# Nanobody design against a Turicibacter ferredoxin

The target is a ferredoxin from Turicibacter: MSTRYQECVDECLACMKACNFCFNACLIDDHMEPFAHCIHLTKDCADICSFVAKALSSQTNFKNQLCQVCAEICRVCSVECMKHAHTYQHCLRCAQACESCAIACDKVLEVY

The starting nanobody, numbered sequentially like the target, is: QVQLVESGGGLVQAGGSLRLSCAASGISVDYALLGWYRQAPGKERELVAGILGLGTSTYYADSVKGRFTISRDNAKNTVYLQMNSLKPEDTAVYYCAATDLYDPPDPYWGQGTQVTVSS

Predicted starting complex, target first:
């Protein structure tokens, strides 16, 4: 298993952690309306990242399909969190983690 | 010690184009969340476009999608906003903002550049 798969697993786990933290922080804020889309996307992103980390660790036959979906969800989540990232540190950290995870998933999709 | 210096604003007729530049010092644009905000008279400042980190994630407000493009040049440590198909409602002071990804205090702001779109 190449080093890029191990790096992708690590980035997925980091992204899952950042997305779950951001999800909870958005929920306990007094004003949930601006965060409604962020709440949904961080949950979806955390779930796919958790699944992909498990699947890659067990050497799935479906790495290309899973990494493609994961990268797409992470990019959408990163863009949504950017809306709030200059004001809310949890959104900044989530946006950064999602971008790093998407990059790592893209590297798995590349042929060497 | 972080400085953001905007340039490229001006007066332009509706349908025209402008390119704004934000030269950064004291912060690296490839390790920052970068954004262009605008503030029209009597309005609150709004985020128009953002670009994150090493770079493929971009955000655009619905009002500017398809017309504005954010980009950066890491060698010049500069972020750009290409504004096409300008409308009178795009008239505002445009501000560059940067947040250091490794030391995320409040964002750093430029002094702004005026964009005026005449009908």
């Amino acid at each position: 298993m190449s080093t890029r798969y191990q790096e992708c697993v690590d980035e997925c786990l980091a992204c899952m952690k950042a997305c779950n933290f951001c999800f909870n922080a958005c929920l306990i804020d007094d004003h949930m309306e601006p965060f409604a889309h962020c709440i949904h996307l961080t949950k979806d992103c955390a779930d796919i990242c958790s699944f992909v980390a498990k699947a890659l660790s067990s050497q799935t036959n479906f790495k290309n399909q899973l990494c493609q979906v994961c990268a797409e969800i992470c990019r959408v989540c990163s863009v949504e969190c950017m809306k709030h990232a200059h004001t809310y540190q949890h959104c900044l950290r989530c946006a950064q983690a999602c971008e790093s995870c998407a990059i790592a998933c893209d590297k798995v999709l590349e042929v060497y | 010690q972080v400085q953001l210096v905007e340039s490229g604003g001006g007066l332009v007729q509706a349908g025209g184009s402008l390119r704004l530049s934000c030269a950064a010092s004291g912060i690296s644009v490839d390790y920052a969340l970068l954004g262009w905000y605008r503030q029209a008279p009597g309005k609150e400042r709004e985020l128009v476009a953002g670009i994150l980190g090493l770079g493929t994630s971009t955000y655009y407000a619905d009002s500017v999608k398809g017309r504005f493009t954010i980009s950066r040049d890491n060698a010049k440590n500069t972020v750009y906003l290409q504004m096409n198909s300008l409308k009178p409602e795009d008239t505002a002071v445009y501000y560059c903002a940067a947040t250091d990804l490794y030391d995320p205090p409040d964002p750093y702001w430029g002094q702004g550049t005026q964009v005026t779109v005449s009908s």

All structures and changes in binding described here are computed predictions rather than measurements.

## The CDR2 contacts

The first trial, Y59F in CDR2, is predicted to be detrimental. The binder's Tyr59 rests against target Val79, Met82 and Lys83, whereas the phenylalanine variant has no reliable pose. Only a hydroxyl is removed, so that group appears to matter, although it has no identified hydrogen bond to the target.

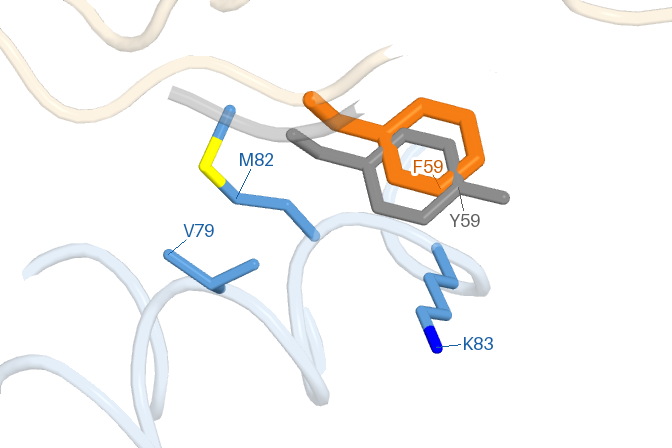
Y59F beside target Val79, Met82 and Lys83, with the old side chain gray, the new one orange and target residues blue. Each close-up shows one of several predicted models, with close polar atoms joined by dashes; the text counts only contacts that most of the models share.

Assessed next, S57E is expected to underperform the running best, still the starting design. The binder's Ser57 hydrogen-bonds to target Glu99, and the variant cannot be placed with confidence. A longer, negative side chain is plausibly unwelcome beside another carboxylate.

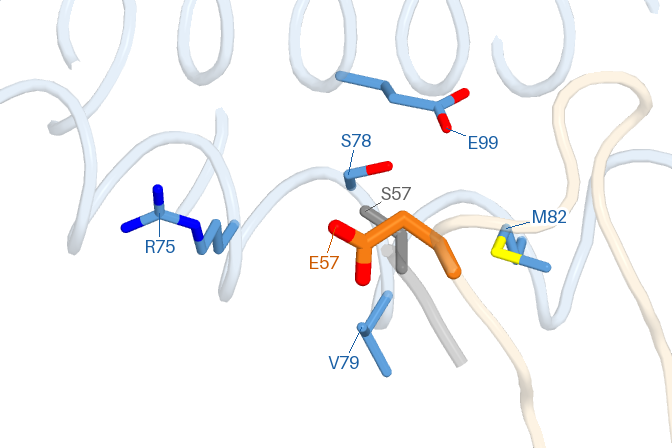
S57E near target Arg75, Ser78, Val79, Met82 and Glu99.

In terms of predicted binding, L54K makes the binder superior to the running best, and it is carried forward. The backbone of Leu54 hydrogen-bonds to target Glu99, but the lysine only grazes that residue, and binder Gly55 also loses its backbone bond to it. These contacts do not explain the gain, though a positive charge near the glutamate may help.

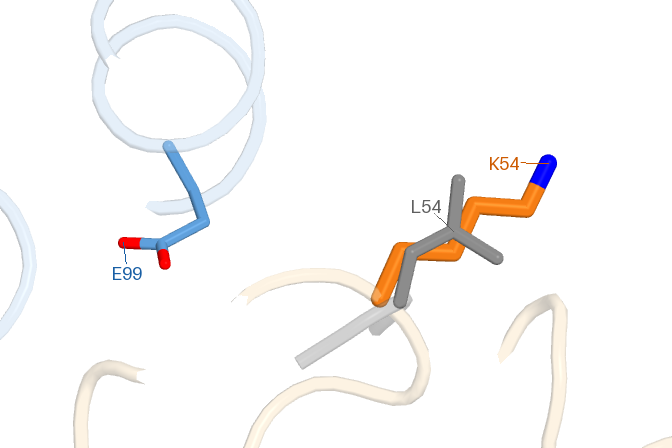
L54K near target Glu99.

With L52N, the binder is predicted to hold the target much less firmly. Leu52 of CDR2 lies against target Met82, Ala95 and Glu99, and no dependable pose emerges with asparagine. A polar amide probably cannot replace the leucine's hydrophobic packing.

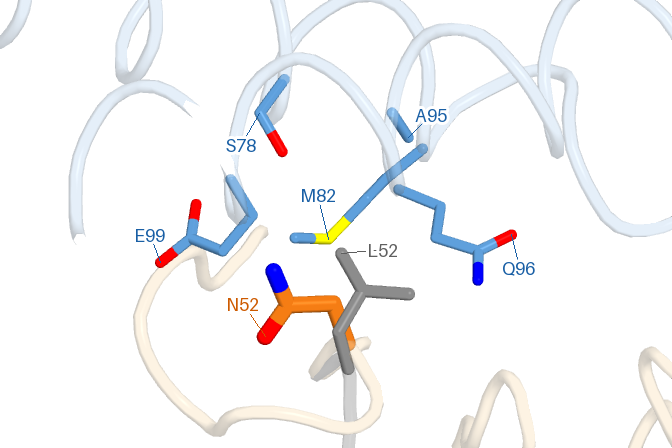
L52N, laid onto the earlier pose, with target Ser78, Met82, Ala95, Gln96 and Glu99.

In this binder, T56S reduces computed binding. Threonine and serine both make a backbone hydrogen bond to target Glu99, and binder Gly55 even regains its own. The contacts leave the loss unexplained, but threonine's extra methyl group may help to shape CDR2.

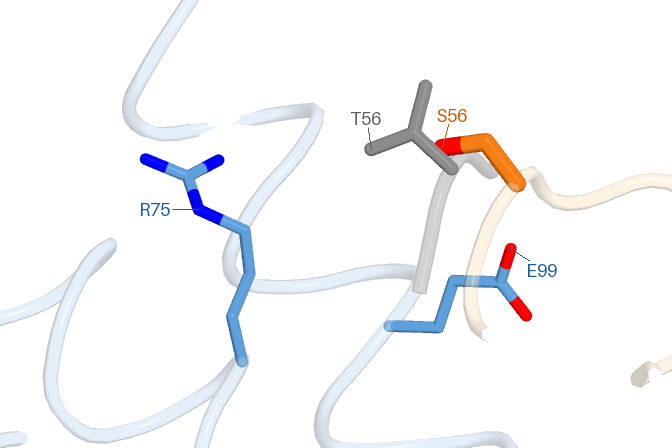
T56S near target Arg75 and Glu99.

## CDR1, CDR3 and the surface around target Met82 and His86

Carrying L33V in CDR1 and P107L in CDR3, the modelled complex appears less stable than the running best. Leu33 covers target Met82, Ala85, His86 and Leu92, while valine meets only Met82 and Glu99. Leu107 packs against target His86 and Leu92, where the proline merely brushes His86.

The rest of CDR3 changes partners too. Its Asp103 gains a salt bridge to target Arg93 and its Pro105 meets Leu92, but Thr99 loses its hydrogen bond to His86 and Leu101 leaves Leu92 and Gln96. Neither edit can be blamed alone.

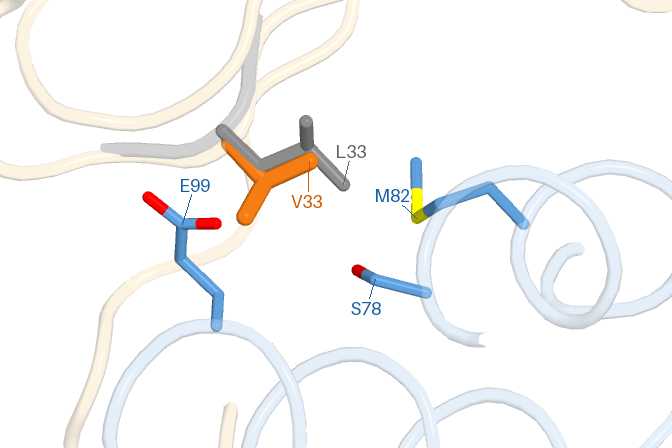
L33V with target Ser78, Met82 and Glu99, the old binder laid onto the new pose.

The P105D variant, in CDR3, is predicted to be detrimental. Pro105 lightly touches target His86 and Thr87, whereas aspartate keeps no consistent contact, although binder Gly55 again bonds to Glu99. With so little contact at stake, the proline may matter mainly by stiffening the loop.

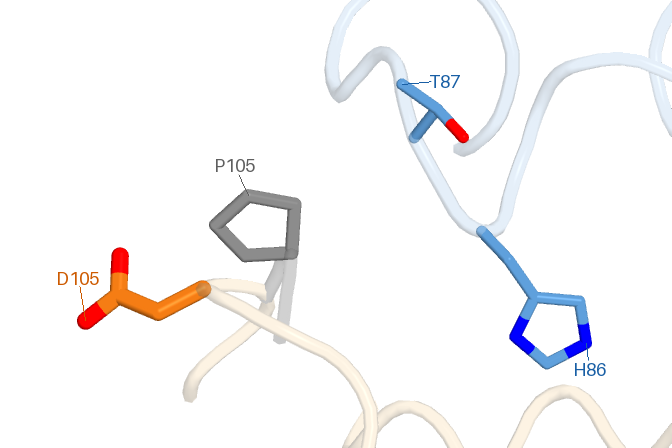
P105D near target His86 and Thr87.

Assessed by the model, L33Q underperforms the running best by a wide margin. The leucine's packing against target Met82, Ala85, His86 and Leu92 gives way to an uncertain pose. A flexible, polar glutamine probably suits this largely nonpolar patch poorly.

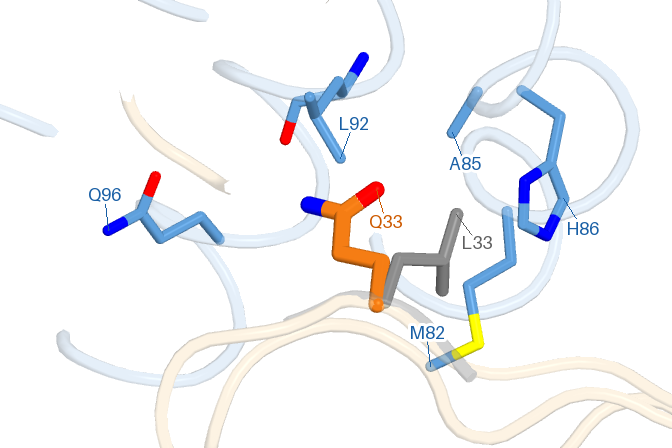
L33Q, laid onto the earlier pose, with target Met82, Ala85, His86, Leu92 and Gln96.

For binding the target, L33Y presumably makes the binder superior to the running best, and it is retained. Tyrosine keeps all of the leucine's partners and adds a hydrogen bond to the backbone of target Met82, while binder Ser57 gains packing against Glu99. The ring seems to preserve the nonpolar contact while bringing a hydroxyl within reach of the helix.

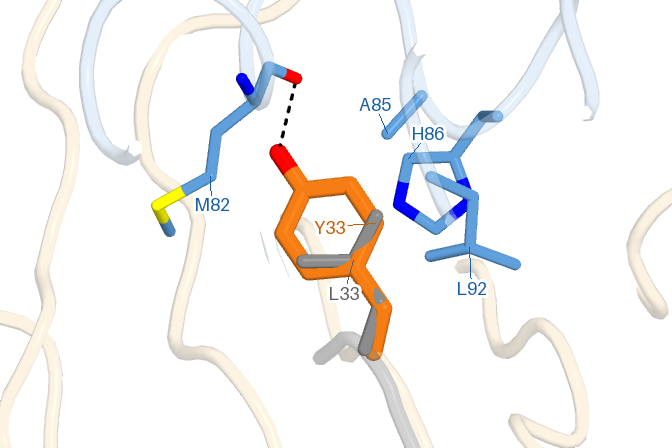
L33Y with target Met82, Ala85, His86 and Leu92.

With Y59E in CDR2, the binder is expected to hold the target far less firmly. Tyrosine's contact with target Val79, Met82 and Lys83 is replaced by no trustworthy pose. Glutamate might seem a partner for Lys83, but this result and Y59F together suggest that the site needs both ring and hydroxyl.

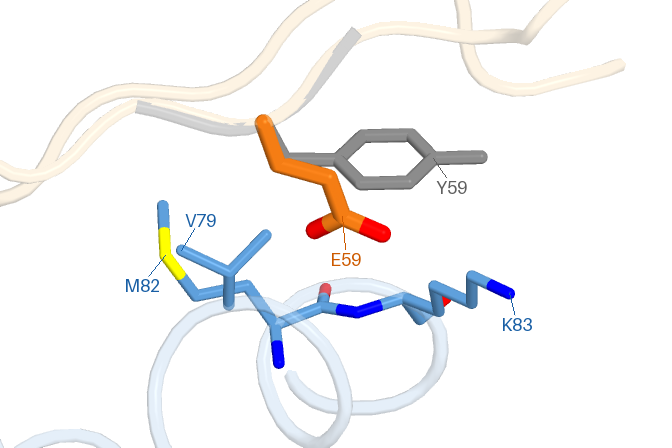
Y59E, laid onto the earlier pose, with target Val79, Met82 and Lys83.

## Contacts along the target helices

In this binder, the CDR3 edits L101Y and P107T boost predicted binding, and both are carried forward. Tyr101 packs against target Leu92 and Gln96 as the leucine does, but lacks its backbone hydrogen bond to Arg93, which binder Tyr102 now supplies. Thr107 exchanges the proline's packing on target His86 for a hydrogen bond to that residue's backbone.

Target Gln89 also gains a hydrogen bond from binder Asp103 and packs against Pro105 instead of Pro104. The richer polar network may account for the gain, but the trial does not separate the two edits.

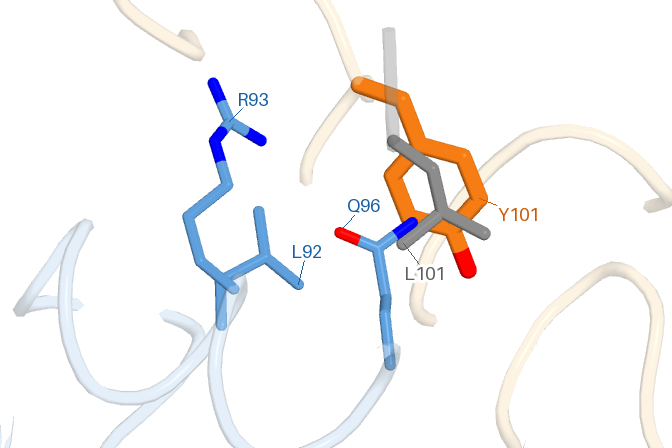
L101Y with target Leu92, Arg93 and Gln96.

Carrying S57E, now tried on this updated design, the predicted complex appears less stable than the running best. Glutamate packs against target Arg75 and Glu99 but loses the serine's hydrogen bonds to Glu99, including the backbone one. A new bond from binder Lys54 to target Ser100 does not compensate. Bulk and like charge are again the likely problems.

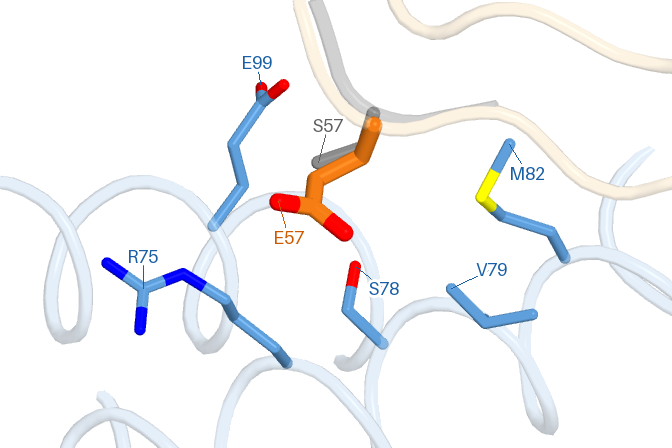
S57E on the updated design, with target Arg75, Ser78, Val79, Met82 and Glu99.

The Y101E variant is computed to be inconsequential and is not kept. The tyrosine's packing against target Leu92 and Gln96 shrinks to a glancing contact with Arg93, while binder Leu52 picks up Gln96. The ring thus seems dispensable, which hints that the earlier paired gain does not rest on its packing.

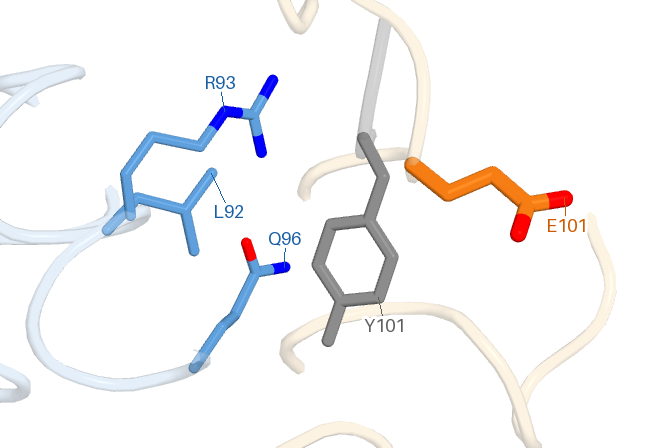
Y101E near target Leu92, Arg93 and Gln96.

Assessed in CDR1, Y33W is predicted to fall far below the running best. Tyr33 fits against target Met82, Ala85, His86 and Leu92 and bonds to the Met82 backbone, whereas tryptophan yields no credible pose. Its fused rings are probably too broad for the site, and it lacks the hydroxyl.

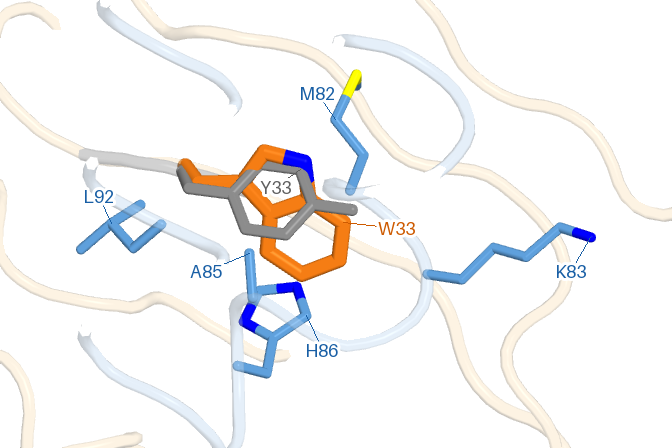
Y33W, laid onto the earlier pose, with target Met82, Lys83, Ala85, His86 and Leu92.

In terms of binding, T99V in CDR3 presumably makes the binder inferior to the running best. Valine still packs against target His86 and reaches Leu92, but cannot make the threonine's hydrogen bond to His86. Binder Pro104 and Thr107 gain packing, yet Tyr102 loses its bond to target Arg93, and Asp103 and Pro105 lose their contacts with Gln89. Because the two side chains are similar in shape, the hydroxyl may be what positions the loop.

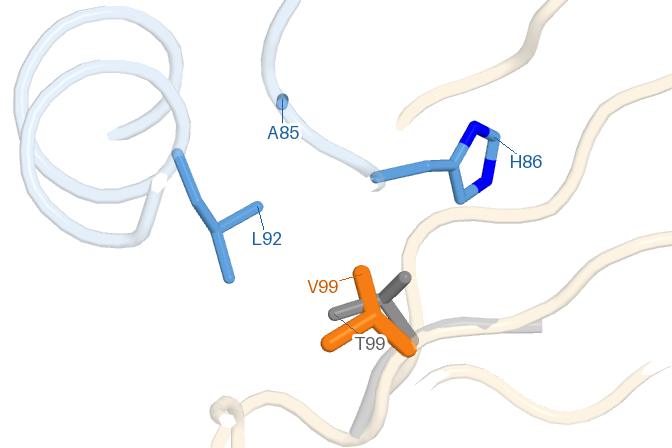
T99V with target Ala85, His86 and Leu92.

With T58I in CDR2, the binder is predicted to hold the target more firmly, and the edit is adopted. Both side chains make only marginal contact with target Val79 and Met82, so the contacts offer no explanation. Isoleucine may instead support the binder's local structure.

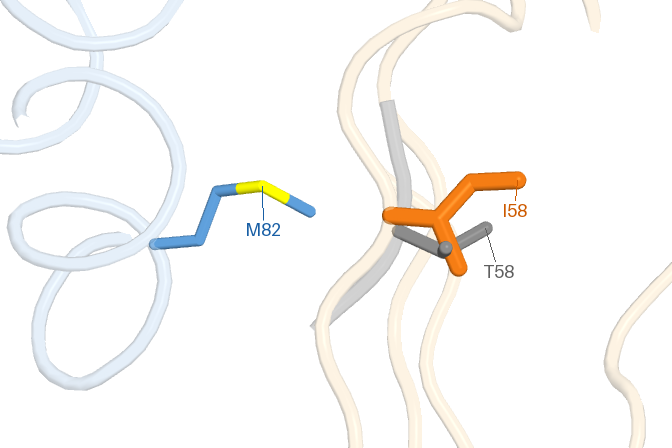
T58I near target Met82.

In this binder, S57A leaves computed binding about the same and is not kept. Alanine loses the serine's hydrogen bond to target Ser78 but retains the packing and backbone bond to Glu99, while binder Thr99 gains contact with Leu92. Set beside S57E, this suggests that small size matters more here than the hydroxyl.

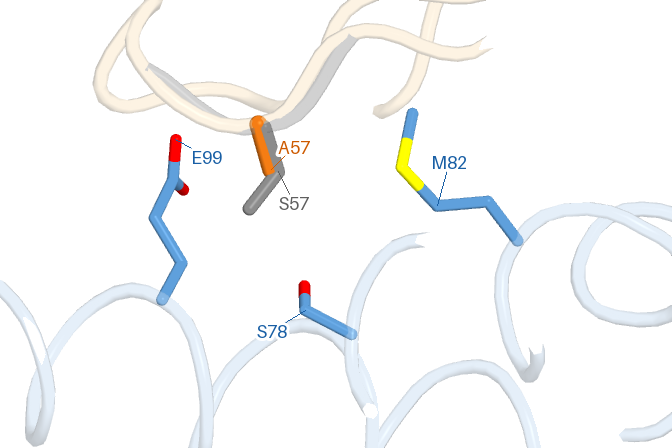
S57A with target Ser78, Met82 and Glu99.

## The interface as a whole

The best design combines L33Y, L54K, T58I, L101Y and P107T. It has a confidently modelled interface and is predicted to bind far better than the starting nanobody.

Its sequence is: QVQLVESGGGLVQAGGSLRLSCAASGISVDYAYLGWYRQAPGKERELVAGILGKGTSIYYADSVKGRFTISRDNAKNTVYLQMNSLKPEDTAVYYCAATDYYDPPDTYWGQGTQVTVSS

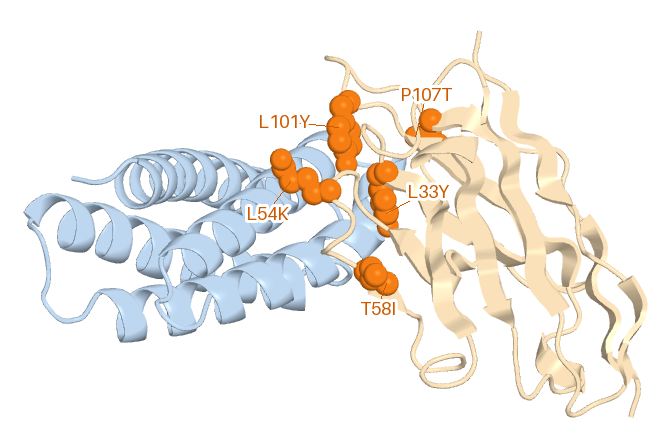
The final complex, with the target pale blue, the binder pale orange and the side chains that differ from the start as orange spheres.

The predictions favor a binder that covers the helical surface around target Met82, Ala85, His86 and Leu92 with well-fitted side chains. Binder position 33 does best with tyrosine, which both packs and hydrogen-bonds, and poorly with glutamine or tryptophan. Position 52 favors leucine over asparagine, and position 59 favors tyrosine over phenylalanine or glutamate.

Around target Glu99, the favored CDR2 offers backbone hydrogen bonds, with lysine at 54, threonine at 56 and a small residue at 57, where glutamate should be avoided. Isoleucine is preferred at 58 for reasons the contacts do not reveal.

In CDR3, the predictions favor a polar network with target His86, Gln89 and Arg93. It fares best with threonine rather than valine at 99, proline rather than aspartate at 105, and Thr107, which was tested only alongside the change at 101. Position 101 itself is more tolerant, accepting tyrosine or glutamate about equally.